Target: bacterial phosphoribosylglycinamide formyltransferase.

Target sequence: MKKIALFASGRGSNLMNILASMQNGCLANLAEAVLVFSNQPKAPVLAKVEALGLAVDCIPSWGKKRLDFDAEVLALLEKYRPDYIVLAGYMRVLSAPFVAAYAGRIVNIHPADTRVHQGLGAYKWAFDGGLEETKITVHLVDQGLDTGPIIAQAPVDLKGVKTIEEVERRGLAVEHQLYPQALYQLFSSKNKQ

Starting nanobody, numbered sequentially along its chain: EVQLVESGGGVVQPGGSLRLSCAASGFTISNAFLYWYRQAAGIERELIASITDFGISLYVDSVKGRFTISRDNSENTMYLQMNSLRAEDTGLYYCTADDIKEFGDFDDDYVYWGQGTLVTVSS

The predicted pose of the binder on its target:
Amino acid sequence: MKKIALFASGRGSNLMNILASMQNGCLANLAEAVLVFSNQPKAPVLAKVEALGLAVDCIPSWGKKRLDFDAEVLALLEKYRPDYIVLAGYMRVLSAPFVAAYAGRIVNIHPADTRVHQGLGAYKWAFDGGLEETKITVHLVDQGLDTGPIIAQAPVDLKGVKTIEEVERRGLAVEHQLYPQALYQLFSSKNKQ
Amino acid sequence: EVQLVESGGGVVQPGGSLRLSCAASGFTISNAFLYWYRQAAGIERELIASITDFGISLYVDSVKGRFTISRDNSENTMYLQMNSLRAEDTGLYYCTADDIKEFGDFDDDYVYWGQGTLVTVSS
Repeated sequence: MKKIALFASGRGSNLMNILASMQNGCLANLAEAVLVFSNQPKAPVLAKVEALGLAVDCIPSWGKKRLDFDAEVLALLEKYRPDYIVLAGYMRVLSAPFVAAYAGRIVNIHPADTRVHQGLGAYKWAFDGGLEETKITVHLVDQGLDTGPIIAQAPVDLKGVKTIEEVERRGLAVEHQLYPQALYQLFSSKNKQ
Repeated sequence: EVQLVESGGGVVQPGGSLRLSCAASGFTISNAFLYWYRQAAGIERELIASITDFGISLYVDSVKGRFTISRDNSENTMYLQMNSLRAEDTGLYYCTADDIKEFGDFDDDYVYWGQGTLVTVSS
């Protein structure tokens, strides 16, 4: 049973989807959430998670330097000692000391092929470029922005889209399917690594 | 105009069953996360169940094993089957939809709420 800390900054649709998959989906009996963490006190996901009886913590990030904030988060994580950190709509770049402390144990989802596009605005980039296909990538986090080893990818069909909202909607549907599956592959008991 | 309309509430004895329905109009539920909340007298609304866009359900401990959330995208409707009802299940039951047209920061314009249907569990 892998102990997971889930990080989000907002609505947390991927976070809620992963929690559902731990209770009634492919992650059942493989992973448990030991912490839901946010840097945003007003993140809507926090209230939903508290209703589920899960451990919830928040350290507001406003006005803090990245290194100082991440040091506070690392100190908090000592209480829960997760095996993995799963980023699910977490809107902060992790500092080098943070990544080093959890080397090989931080998972992220990026709404593009990380070999082609890194950083913010991946859905807008795909829409503005008129792409008929984009990809969703689940990867381990290393010191670069979206450059770590790929765990899984899936295509998003963008043929016929007329709006950025439709691109995001199609992409999020793929994210919700891919993320639990990628975590299943990572946490599988038959693969001890 | 977007509407969510709950139905199926009523009075039931402990141990009984009810099925709540939530019919949506003005949007398609197929891409939304759907939720049931309840509100007992004198307390804030509490989440009790959710179902993802792919149909994966999630329950709070107090209803797990007794309640089943489901969705029928072809009827644009979601349901809450409530079995083994207890007095503490009494309250107003609201359905909500979190339409995934936009994600990121909190945006109430894409969270839709019904008006509620009353469930009373009394002996």

All structures and effects on binding described here came from computation, not from experiments.

## Trial 1: F106R

The binder's CDR3 residue Phe106 only grazed target Arg11 and Pro44. Relative to the starting design, F106R seemed to leave predicted complex formation unaffected. Arg106 made no lasting target contact, suggesting that little was at stake here. The starting design remained the current lead.

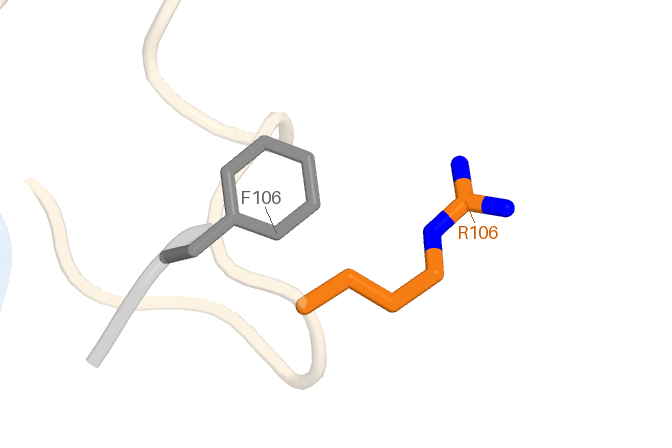
F106R, with the old binder laid onto the new pose, the old side chain gray and the new one orange; target residues, blue in close-ups, were too distant to draw. Each close-up shows one of several predicted models, with close polar atoms joined by dashes; the text counts only contacts that most of the models share.

## Trial 2: I100E

In CDR3, Ile100 rested against target Leu172. I100E probably impaired binding, according to the prediction, and was dropped. The variant could not be placed reliably, but a carboxylate would plausibly be a poor partner for leucine.

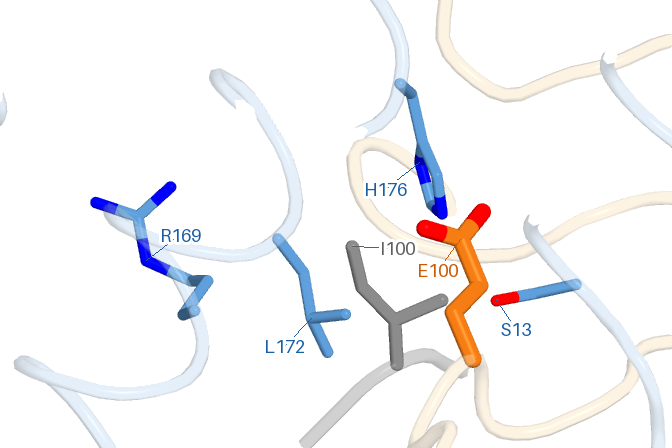
I100E with target Ser13, Arg169, Leu172 and His176.

## Trial 3: F54V and D107G

Phe54 in CDR2 lay against target Ala173, His176 and Gln177, while Asp107 in CDR3 made a backbone hydrogen bond to target Arg11. The F54V/D107G variant was a better predicted binder than the current lead and replaced it.

Val54 still touched His176 and Gln177, and Gly107 kept the backbone bond. Binder Thr52 gained a hydrogen bond to target Asn17, which lost its contact with binder Phe33. Neither swap could be credited separately.

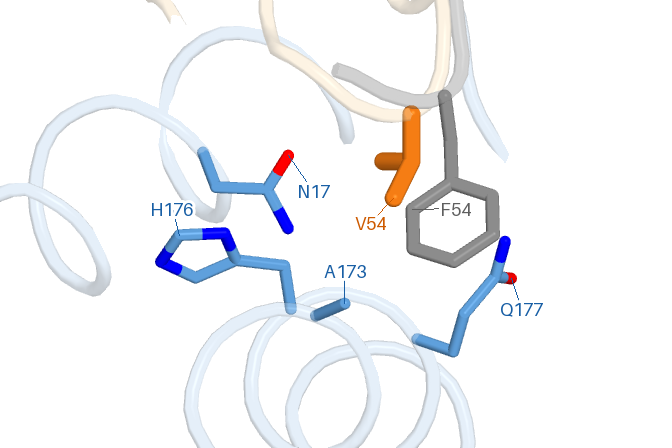
F54V with target Asn17, Ala173, His176 and Gln177.

## Trial 4: F33I and D98E

Phe33 in CDR1 covered target Ser13, Met16 and His176, and Asp98 in CDR3 formed a salt bridge with target Arg11. Introducing F33I and D98E was predicted to leave binding intact, and the current lead stayed.

Ile33 reached only Ser13, while Glu98 paired with target Lys48. Binder Asp99 gained a salt bridge to target Arg169 and binder Ile100 met His176, although binder Lys101 came close to the like-charged Arg169. Gains and losses may have cancelled.

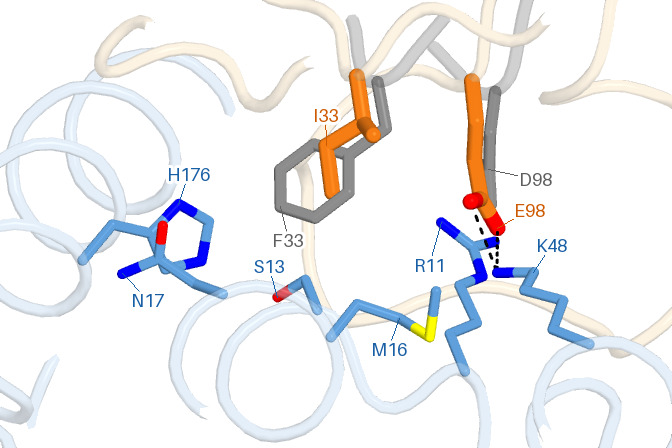
F33I and D98E with target Arg11, Ser13, Met16, Lys48 and His176.

## Trial 5: K101I

Lys101 in CDR3 only brushed target Glu165, Glu168 and Arg169. The K101I variant was expected to bind far more avidly than the current lead and took its place.

Ile101 settled against Glu168 and Arg169 and made a backbone hydrogen bond to target Arg11. Arg169 also gained a salt bridge with binder Asp99 and contact with binder Ile100, while binder Phe33 regained target Asn17. Removing a positive charge near Arg169 likely let the loop approach and use the hydrocarbon stems of the target's charged side chains.

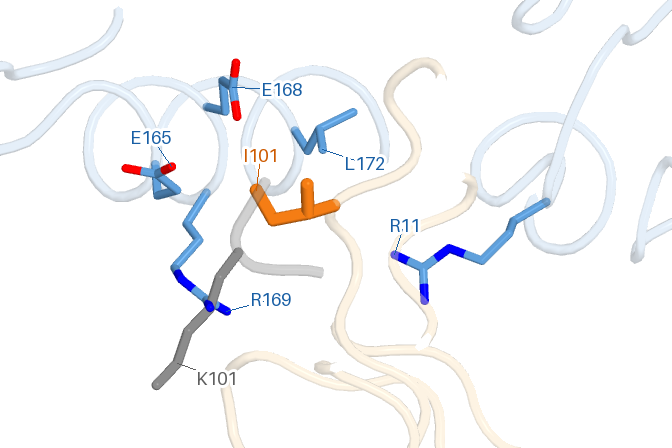
K101I, with the old binder laid onto the new pose, beside target Arg11, Glu165, Glu168 and Arg169.

## Trial 6: I101L

Binder Ile101 touched target Glu168 and Arg169 and had a backbone bond to target Arg11. Relative to the current lead, I101L seemed to leave modelled complex formation unchanged and was not kept. Leu101 preserved these contacts and added target Glu165, suggesting that either branched aliphatic shape fitted.

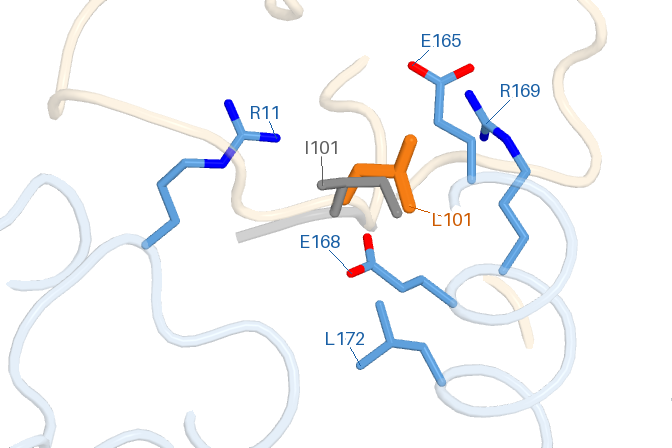
I101L with target Arg11, Glu165, Glu168 and Arg169.

## Trial 7: T52H and D99R

Thr52 in CDR2 hydrogen-bonded to target Asn17. Asp99 in CDR3 had a backbone bond to target Arg11 and a salt bridge to target Arg169. Together, T52H and D99R probably impaired binding, as modelled, and were dropped.

His52 kept the Asn17 bond and reached target Met16, but Arg99 had no stable partner, and binder Ile101 lost its bond to Arg11. Charge reversal near the target's arginines was a plausible cause, though it was not tested alone.

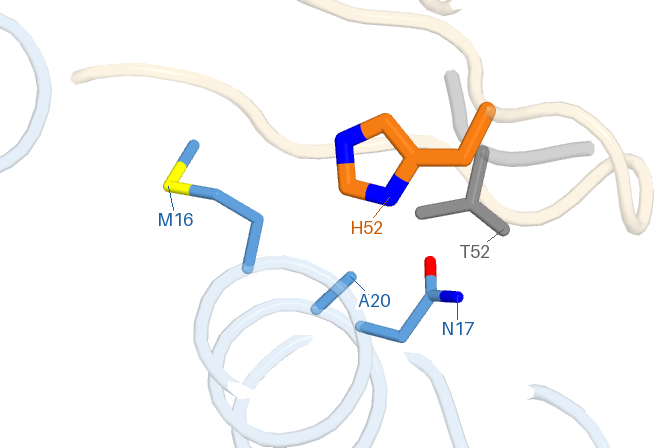
T52H with target Met16, Asn17 and Ala20.

## Trial 8: I101P

Binder Ile101 leaned on target Glu168 and Arg169, with a backbone bond to target Arg11. Introducing I101P was predicted to lower binding sharply, so isoleucine stayed.

Pro101 merely skimmed Arg11. Binder Asp99 also lost its Arg11 bond, and binder Ile100 left target Arg169 and Leu172. Proline lacks an amide hydrogen and restricts the backbone, which likely distorted this stretch of CDR3.

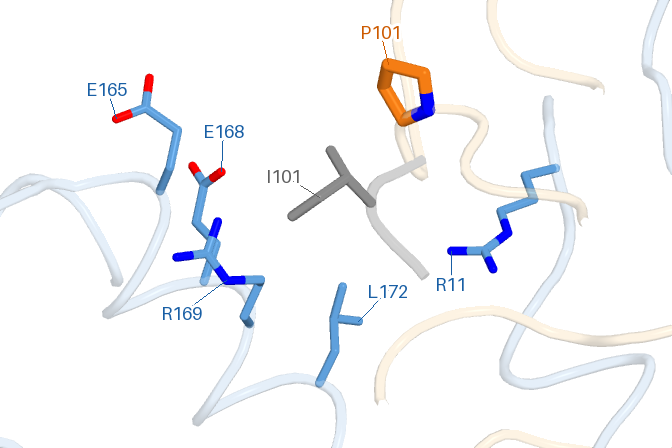
I101P with target Arg11, Glu168, Arg169 and Leu172.

## Trial 9: V54I

Val54 in CDR2 sat against target His176 and Gln177. The V54I variant was computed to be about as good a binder as the current lead, which was retained. Ile54 touched the same residues, so its extra carbon apparently added little.

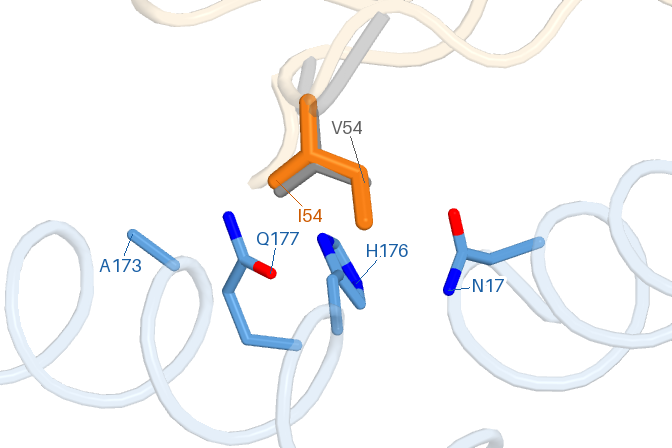
V54I with target Asn17, Ala173, His176 and Gln177.

## Trial 10: F33E

Binder Phe33 spanned target Ser13, Met16, Asn17 and His176. The F33E variant was expected to bind far less avidly than the current lead and was discarded. No dependable structure of the complex emerged, but trading a broad nonpolar ring for a charge probably cost packing and made the position harder to bury.

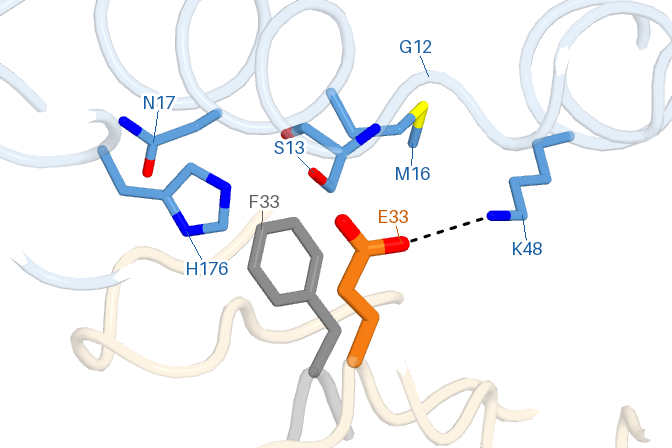
F33E with target Ser13, Met16, Asn17 and His176.

## Trial 11: F33I

Binder Phe33, against the same target patch, was next changed to isoleucine alone. Relative to the current lead, F33I seemed to strongly disfavor predicted complex formation and was dropped.

Ile33 retained only target Ser13, and binder Ile100 lost target Arg169. Isoleucine apparently lacked the ring's reach. In trial 4, D98E or the different CDR3 background may have masked this cost.

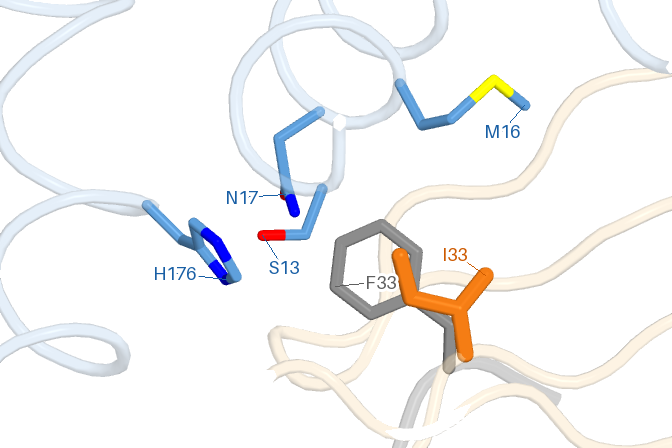
F33I with target Ser13, Met16, Asn17 and His176.

## Trial 12: F103Y

Phe103 in CDR3 made only glancing contact with target Glu168. F103Y probably made no difference to modelled binding and was not adopted. Tyr103 just brushed target Arg11 and Glu165, consistent with a peripheral position.

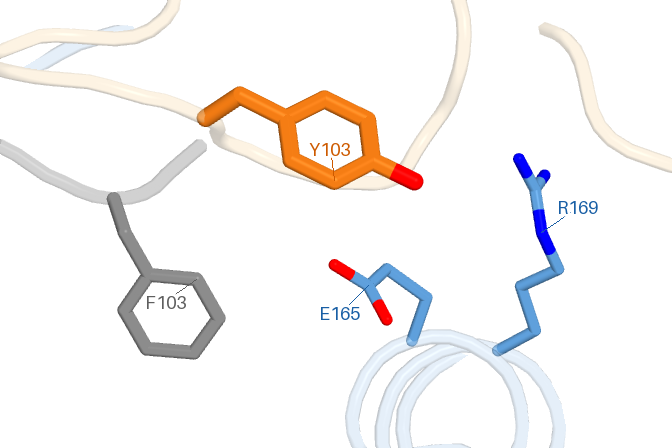
F103Y, with the old binder laid onto the new pose, near target Glu165 and Arg169.

## Trial 13: E102Y

Glu102 in CDR3 touched target Arg11 and hydrogen-bonded to the backbone of target Gly12 and Ser13 and to the Ser13 side chain. The E102Y variant was a worse predicted binder than the current lead and was set aside. Tyr102 kept the Arg11 contact but none of the bonds, suggesting that this site preferred a carboxylate acceptor.

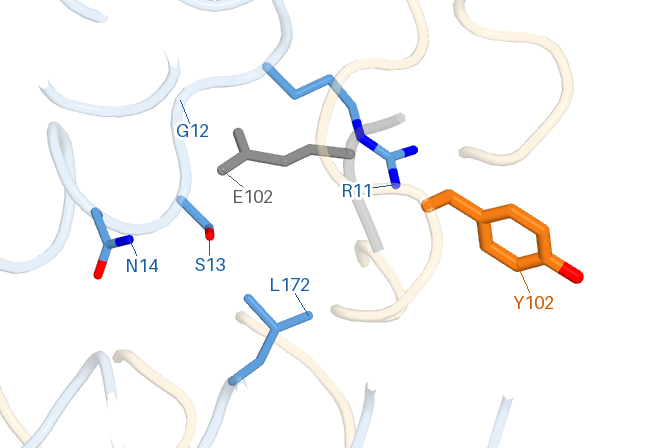
E102Y with target Arg11, Gly12, Ser13 and Asn14.

## Trial 14: N31D

Asn31 in CDR1 rested on target Arg169. Introducing N31D was predicted to lower binding greatly, and asparagine stayed. Asp31 kept the contact and even added a salt bridge to Arg169, while binder Phe106 lost target Pro44. These contacts did not explain so large a drop.

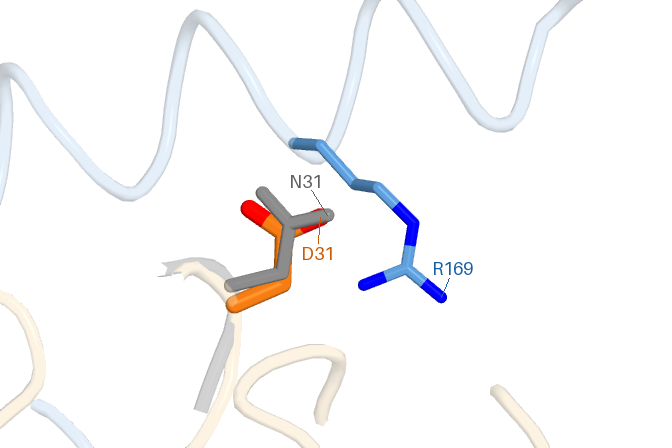
N31D with target Arg169.

## Trial 15: Y59H

Tyr59 in CDR2 made a backbone hydrogen bond to target Gln23. The Y59H variant was expected to bind less avidly than the current lead and was dropped.

His59 kept the bond, and binder Ser57 gained one to target Asn24. However, binder Leu58 lost Gln23 and binder Phe33 lost target Asn17, so tyrosine may have helped position other side chains.

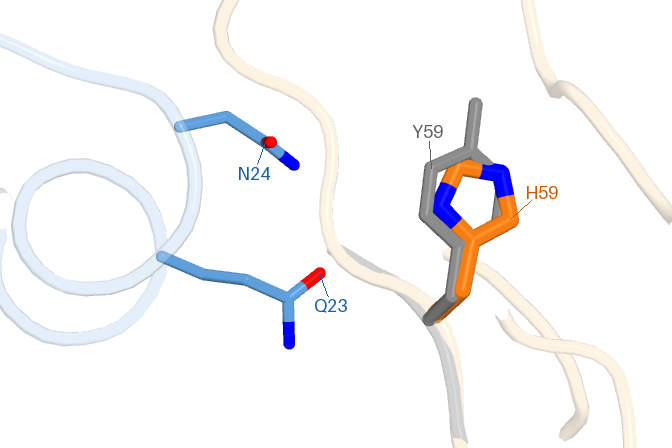
Y59H with target Gln23 and Asn24.

## Trial 16: A32Y

Ala32 in CDR1 had no persistent contact with the target. Relative to the current lead, A32Y seemed to favor predicted complex formation and was carried forward. Tyr32 only grazed target Arg169, which lost its contact with binder Ile100, so the contacts left the gain unexplained.

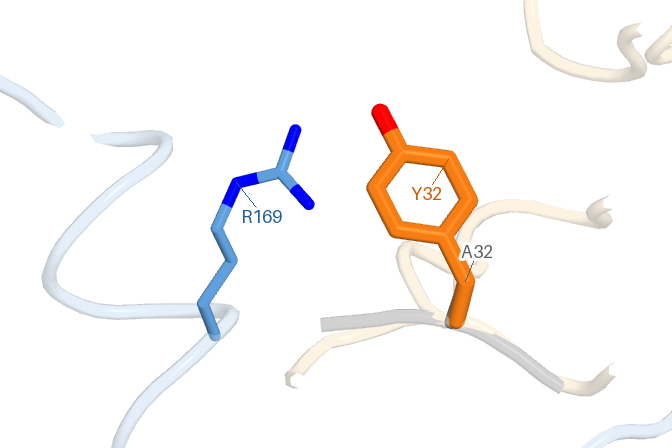
A32Y with target Arg169.

## Trial 17: F103R and Y110W

In CDR3, Phe103 had no regular target partner, and Tyr110 lay against target Arg11. F103R with Y110W probably made no difference to computed binding, and neither was kept. Arg103 formed a salt bridge with target Glu165 and Trp110 stayed on Arg11, but binder Phe33 lost target Asn17, perhaps offsetting any benefit.

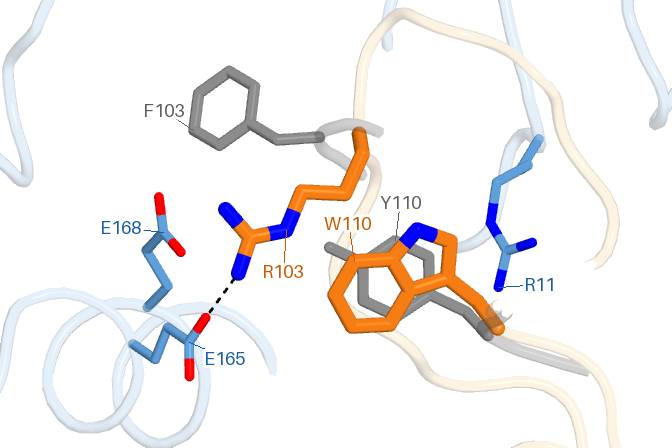
F103R and Y110W with target Arg11, Glu165 and Glu168.

## Trial 18: I101E and Y110E

Binder Ile101 touched target Glu165, Glu168 and Arg169 and had a backbone bond to target Arg11, on which binder Tyr110 rested. The I101E/Y110E variant was a far worse predicted binder than the current lead and was rejected.

Glu101 kept the backbone bond but lost the packing and sat near the like-charged Glu168, while Glu110 hardly reached Arg11. Repulsion and lost packing may both have mattered, though the swaps were not separated.

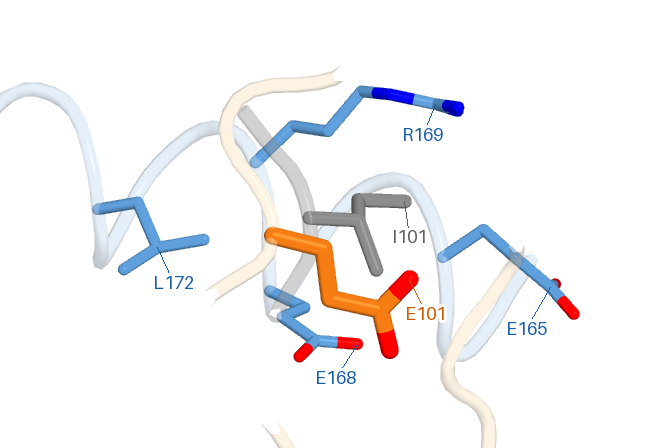
I101E with target Glu165, Glu168, Arg169 and Leu172.

## Final design and target preferences

The best design carried A32Y, F54V, K101I and D107G and was predicted to bind far better than the start.

Final sequence: EVQLVESGGGVVQPGGSLRLSCAASGFTISNYFLYWYRQAAGIERELIASITDVGISLYVDSVKGRFTISRDNSENTMYLQMNSLRAEDTGLYYCTADDIIEFGDFGDDYVYWGQGTLVTVSS

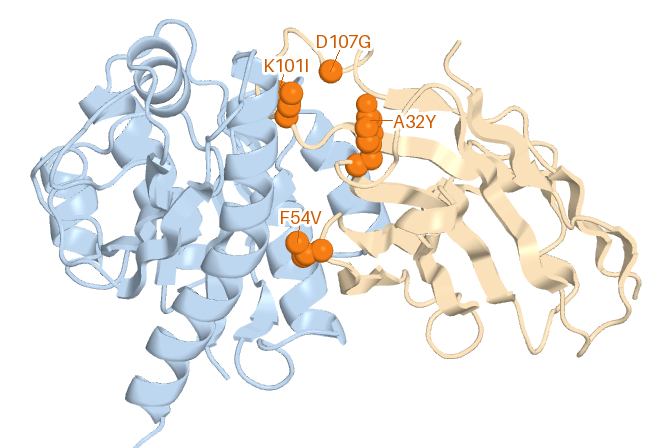
The final complex, with the target pale blue, the binder pale orange and side chains that differ from the start as orange spheres.

The predictions favored a binder with phenylalanine at 33, covering target Ser13, Met16, Asn17 and His176. In CDR3 they favored aliphatic residues flanked by acids: Asp99 paired with target Arg169, Ile100 on target Leu172, isoleucine or leucine at 101 along target Glu168 and Arg169, and Glu102 bonded to the backbone of target Gly12.

Around this core, the preferred binder residues were Asn31, Tyr32 and Tyr59, with valine or isoleucine at 54 and possibly an aromatic at 110 against target Arg11. Binder positions 103 and 106 tolerated the swaps tried.

The predictions argued against acids at binder positions 31, 33 and 100, proline or lysine at 101, tyrosine at 102, and F33I alone. Arg99, Glu101 and Glu110 were also suspect, although they appeared only in paired swaps. Despite the target's many charges, an added salt bridge did not guarantee better predicted binding.